# Shaping an antibody against Fusarium HSE1

Our target was HSE1, a class E vacuolar protein-sorting machinery protein from the Fusarium solani species complex. The site was a largely helical surface, with aromatic and aliphatic side chains bordered by charged ones.

The target sequence, possibly a single domain: MFRASAAGPYDDVVIKATDESFTSEDWGAIIEVCDKVSGDQNGPKEAVQSIIRRLAHRNANVQLYTLEVRFACCLYVSSTNSHIARPCACAKLR

The starting antibody Fv: VH: QVQLQESGPGLVKPSQTLSLTCSFSGFSQSISNMMVGWIRQPSGKGLEWLAYIFYRDRAFYNPSLKSRLTISKDTSKNQVSLKITSVTAADTAVYFCARTRSLGAAYWGQGTLVTVSS VL: DIQMTQSTSSLSASVGDRVTITCRASQRIDDSLAWYQQKPGKAVKLLIYYASNLQSGVPSRFSGSGSGTDYTLTISSLQQEDFATYFCQQNYYFSTTFGQGTKLEIK

Every structure and binding effect here was computed, not measured. Numbering runs sequentially along each chain, and each round began from the best design so far, the incumbent.

## Round 1: VH Tyr101 and Phe102

We began with tyrosine in place of VH Arg101 and phenylalanine in place of VH Ser102, which reduced predicted target engagement. The arginine had formed a salt bridge with target Glu25, and the serine a hydrogen bond with target Glu68. The variant could not be placed reliably, so losing those polar partnerships was only a plausible explanation.

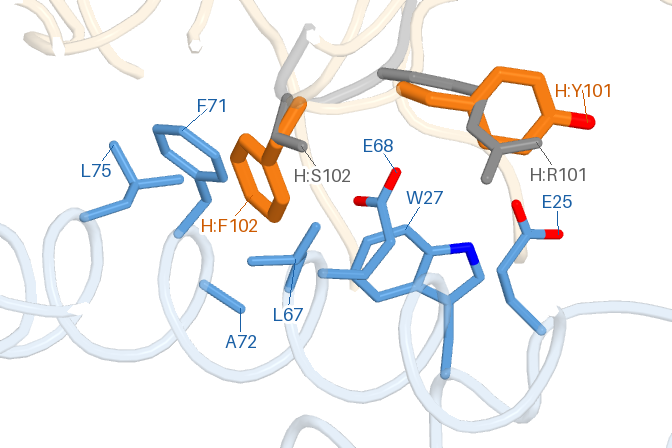
VH Tyr101 and Phe102 near target Glu25, Glu68 and Phe71, with old side chains gray, new ones orange and target residues blue. The close-ups each come from a single predicted structure, whose polar contacts are dashed; the text follows the consensus of the predictions, so the two can differ.

## Round 2: VH Met33 and VL Met91

Methionine in place of both VH Asn33 and VL Asn91 made predicted binding no different. VH Met33 rested against target Ile31 and VL Met91 grazed target Phe71, but VL Phe94 left target Ser78. Gains and losses may have cancelled.

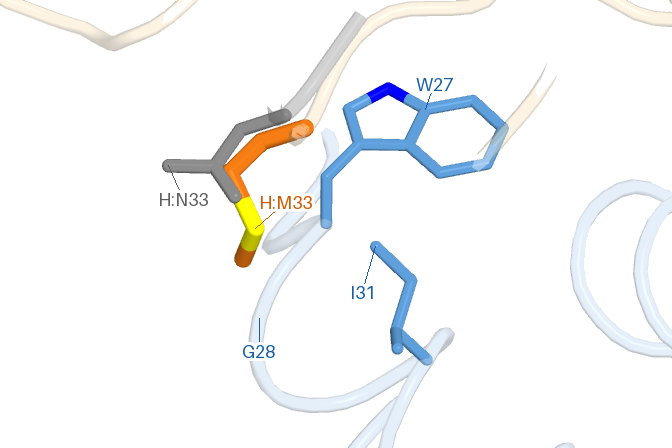
VH Met33 near target Trp27 and Ile31, with the old binder overlaid on the new pose.

## Round 3: VL Arg91

Arginine in place of VL Asn91 seemed not to matter for modelled binding. The asparagine had no lasting contact, and the longer arginine only brushed target Arg70 and Phe71.

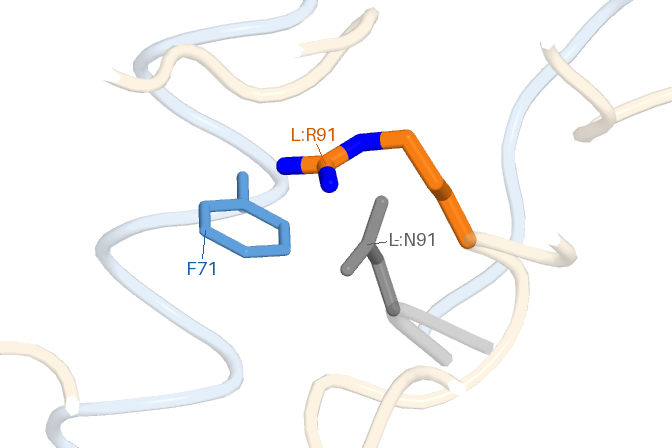
VL Arg91 beside target Phe71.

## Round 4: VL Glu52 and Val53

Think of glutamate in place of VL Ser52, with valine in place of VL Asn53, as neutral for predicted binding. Position 52 traded a hydrogen bond to target Arg94 for a salt bridge, while position 53 lost its glancing contacts. A new charge pair may barely repay the cost of shedding water.

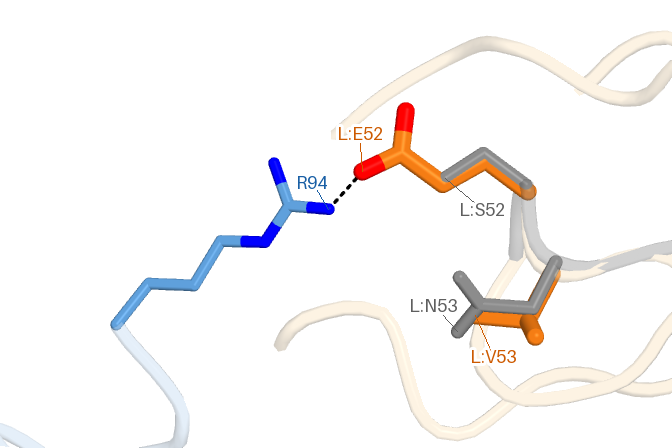
VL Glu52 and Val53 near target Arg94, with the old binder overlaid.

## Round 5: VH Leu33 and Arg102

For leucine in place of VH Asn33 and arginine in place of VH Ser102, the computed binding was weaker. The serine had fitted against target Glu68 and Phe71, perhaps leaving too little room for arginine. With two mutations and no dependable structure, that remained a guess.

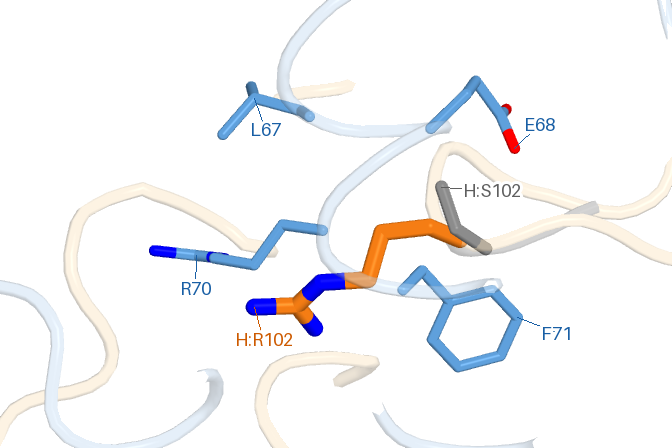
VH Arg102 near target Glu68, Arg70 and Phe71.

## Round 6: VH Ser55

Next to the incumbent, still the starting design, the variant with serine in place of VH Tyr55 was predicted to bind better. The tyrosine had lain against target Trp27 and Ile31, whereas serine made no stable contact. The antibody shifted, and VH Asn33 gained hydrogen bonds to target Asp26 and the Gly28 backbone. The bulky ring may have obstructed a more favorable seating. Ser55 was carried forward.

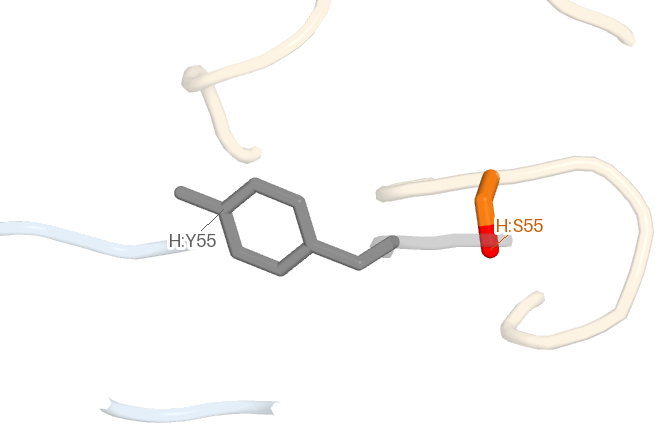
VH Ser55, with the old binder overlaid and no target residue close enough to draw.

## Round 7: VH Leu54 and VL Glu30

Leucine in place of VH Phe54, with glutamate in place of VL Asp30, improved predicted engagement, and both were kept. Leucine preserved the packing against target Trp27 and Ile31, while VH Met35 and Tyr52 gained contact with target Phe71. Neither acid at VL position 30 held the target steadily. This round alone could not apportion the credit.

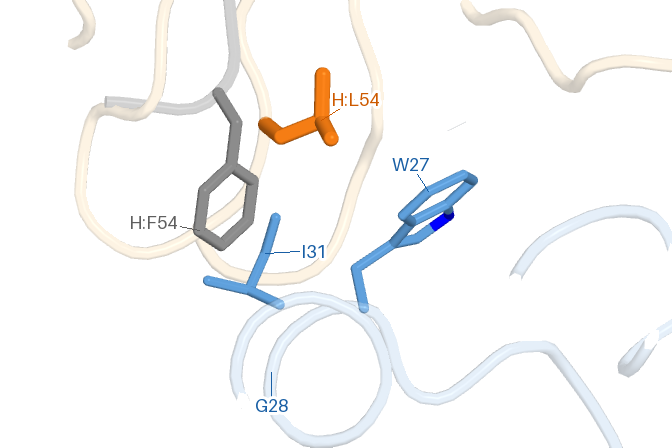
VH Leu54 beside target Trp27, Gly28 and Ile31.

## Round 8: VH Pro102 and VL Phe92

Proline in place of VH Ser102 and phenylalanine in place of VL Tyr92 made predicted binding weaker. Proline, lacking a hydroxyl and a backbone NH, lost both hydrogen bonds to target Glu68. VL Phe92 still leaned on target Arg70 but lost the backbone hydrogen bond to it. Either loss could have mattered.

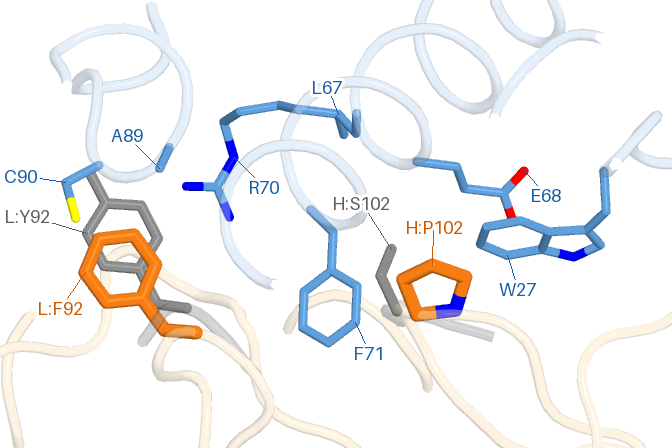
VH Pro102 and VL Phe92 with target Glu68, Arg70 and Phe71.

## Round 9: VL Asp30

Aspartate back in place of VL Glu30 seemed to hurt modelled binding, suggesting that glutamate had contributed in round 7. The shorter acid skimmed target Lys92, and VL Asn91 lost its backbone hydrogen bond to target Arg70. Since glutamate had no steady partner, its benefit was probably indirect.

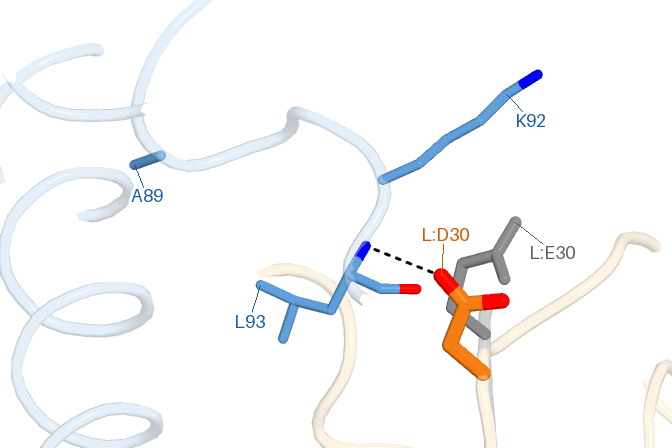
VL Asp30 near target Ala89, Lys92 and Leu93.

## Round 10: VL Gly31

Think of glycine in place of VL Asp31 as a neutral mutation in the prediction. Neither residue engaged the target consistently, and the aspartate stayed.

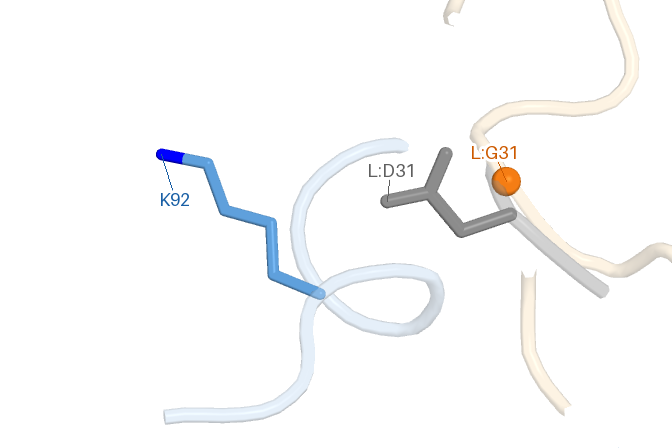
VL Gly31 near target Lys92.

## Round 11: VL Leu91

For leucine in place of VL Asn91, the computation gave weaker binding. Leucine only grazed target Phe71, and VL positions 91 and 92 both lost backbone hydrogen bonds to target Arg70. Methionine and arginine may have been tolerated earlier because Asn91 had not yet formed its bond.

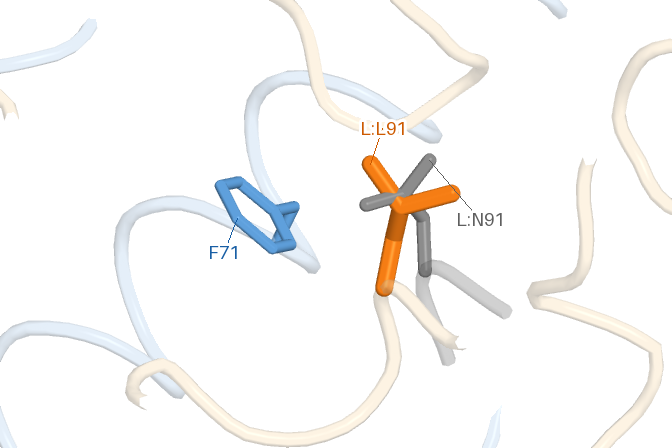
VL Leu91 beside target Phe71.

## Round 12: VH Ile103

With isoleucine in place of VH Leu103, the variant was predicted to bind better than the incumbent, and replaced it. Leucine had touched target Leu64 and Leu67, while isoleucine reached only Leu64, and VH Asn33 lost its bond to target Gly28. The contacts did not explain the gain.

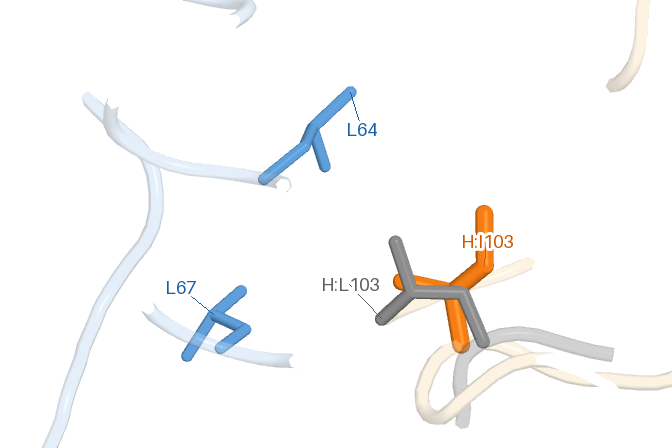
VH Ile103 with target Leu64 and Leu67.

## Round 13: VH Gly29

Glycine in place of VH Gln29 reduced predicted engagement. The glutamine had merely brushed target Ser24, yet without it VH Met35 left target Phe71 and VH Ser55 left target Trp27. Flexible glycine may have loosened the loop.

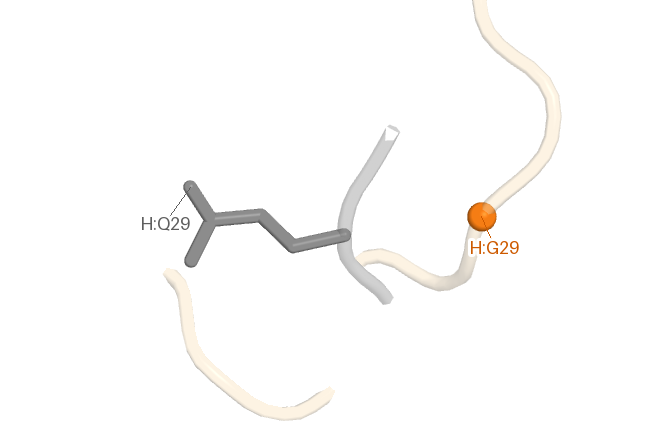
VH Gly29, with the old binder overlaid and no target residue within drawing range.

## Round 14: VH Ile54

Isoleucine in place of VH Leu54 left predicted binding about the same. Both isomers nestled against target Trp27 and Ile31, so branching appeared unimportant there. The incumbent stood.

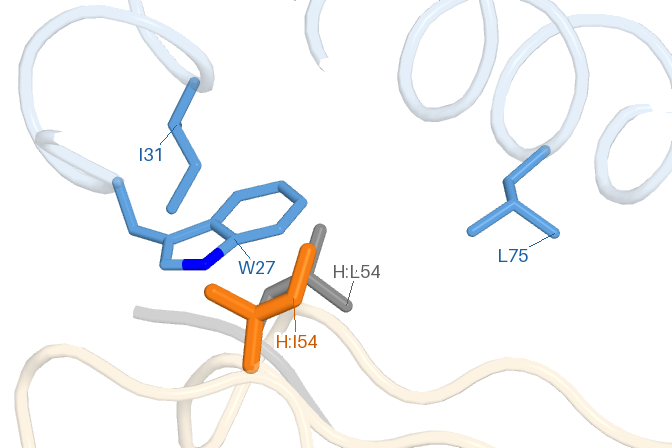
VH Ile54 with target Trp27, Ile31 and Leu75.

## Round 15: VH Leu52

Leucine in place of VH Tyr52 seemed to make little difference to modelled binding and was not kept. Both covered target Phe71 and Leu75, suggesting that hydrophobic contact sufficed without a ring.

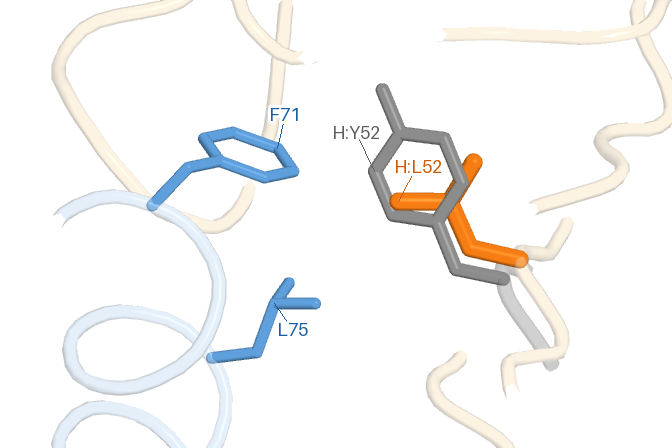
VH Leu52 beside target Phe71 and Leu75.

## Round 16: VH Ile54 and Lys103

Think of isoleucine in place of VH Leu54, with lysine in place of VH Ile103, as a predicted upgrade, and both were carried forward. Position 54 kept its packing. Lysine found no regular partner, and VL Tyr50 took over the contact with target Leu64. Because Ile54 alone had been neutral, lysine probably drove the gain, alone or through the pairing, perhaps by leaving room for that tyrosine.

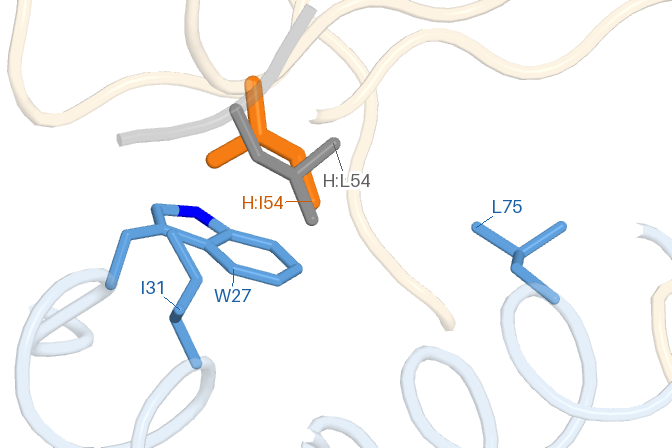
VH Ile54 near target Trp27, Ile31 and Leu75.

## Round 17: VH Arg35 and VL Leu94

For arginine in place of VH Met35 and leucine in place of VL Phe94, computed binding was far weaker. Methionine had spanned target Trp27, Phe71 and Leu75. Arginine gave up Leu75 and gained a salt bridge to target Glu68, but placing charge in that hydrophobic patch may have been costly. VL Leu94 exchanged target Ser78 for Phe71 and Cys74, while VH Phe60 lost target Tyr76 and Ser79. Neither mutation could be blamed alone.

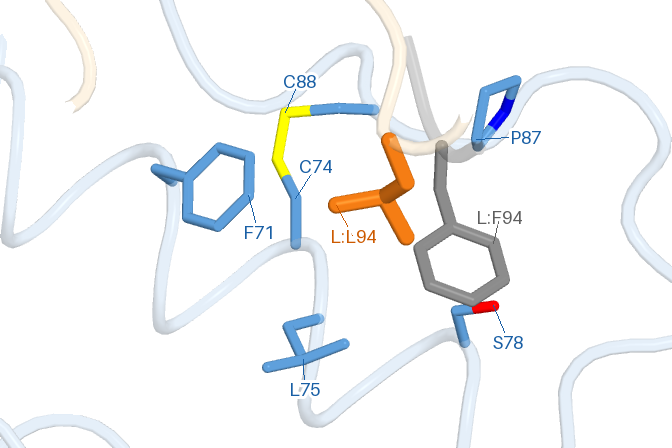
VL Leu94 among target Phe71, Cys74, Leu75 and Ser78.

## Round 18: VH Tyr58 and VL Leu92

With tyrosine in place of VH Arg58 and leucine in place of VL Tyr92, the variant was predicted to bind far worse than the incumbent. At VH position 58, a salt bridge to target Asp35 became a hydrogen bond. VL position 92 lost its hydrogen bonds to target Arg70 and the Ala89 backbone, and VL Asn91 also released Arg70. Weakening two polar anchors together probably accounted for the large drop.

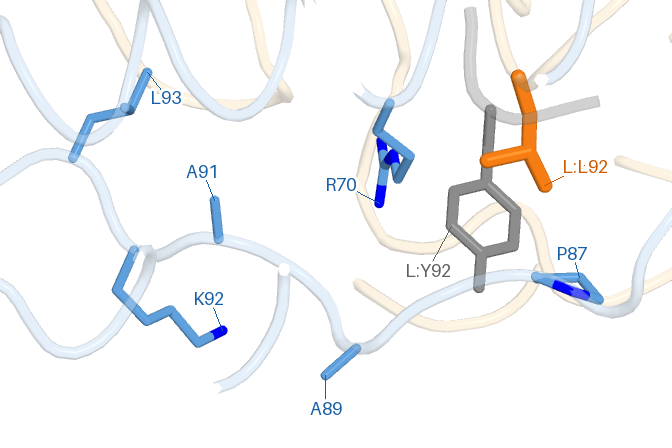
VL Leu92 near target Arg70 and Ala89.

## What this target wants from a binder

The best design came from round 16 and was predicted to bind far better than the start. It carried VH Ile54, Ser55 and Lys103, together with VL Glu30.

Its sequence: VH: QVQLQESGPGLVKPSQTLSLTCSFSGFSQSISNMMVGWIRQPSGKGLEWLAYIISRDRAFYNPSLKSRLTISKDTSKNQVSLKITSVTAADTAVYFCARTRSKGAAYWGQGTLVTVSS VL: DIQMTQSTSSLSASVGDRVTITCRASQRIEDSLAWYQQKPGKAVKLLIYYASNLQSGVPSRFSGSGSGTDYTLTISSLQQEDFATYFCQQNYYFSTTFGQGTKLEIK

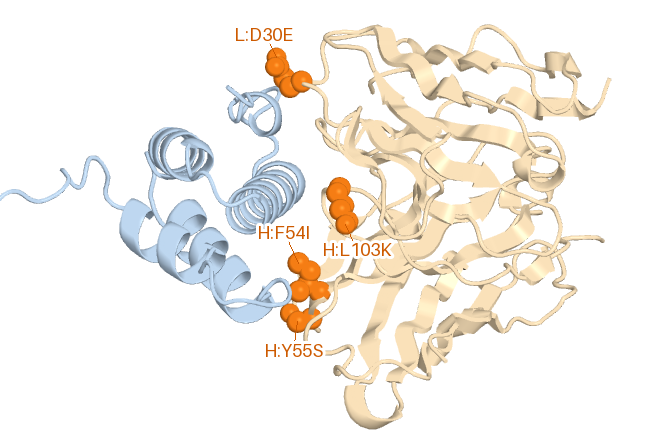
The final complex, with the target pale blue, the binder pale orange and side chains that differ from the start as orange spheres.

The predictions favored a hydrophobic center, with VH Met35, Tyr52, Ile54 and Phe60 and VL Phe94 covering target Trp27, Ile31, Phe71 and Leu75. Aliphatic side chains sufficed at VH positions 52 and 54.

Around that center, they favored matched polar partners: VH Arg58 for target Asp35, VH Arg99 and Arg101 for target Glu25, and the small VH Ser102 for target Glu68. VL Asn91 and Tyr92 held target Arg70 through their backbones. They also preferred serine to tyrosine at VH 55, lysine at VH 103 and glutamate at VL 30, although none of these ended with a steady contact.

They argued against glycine at VH 29 and leucine at VL 91. On the less certain evidence of paired mutations, they also disfavored charge at VH 35, bulk or proline at VH 102, and replacing VH Arg58, VH Arg101 or VL Tyr92.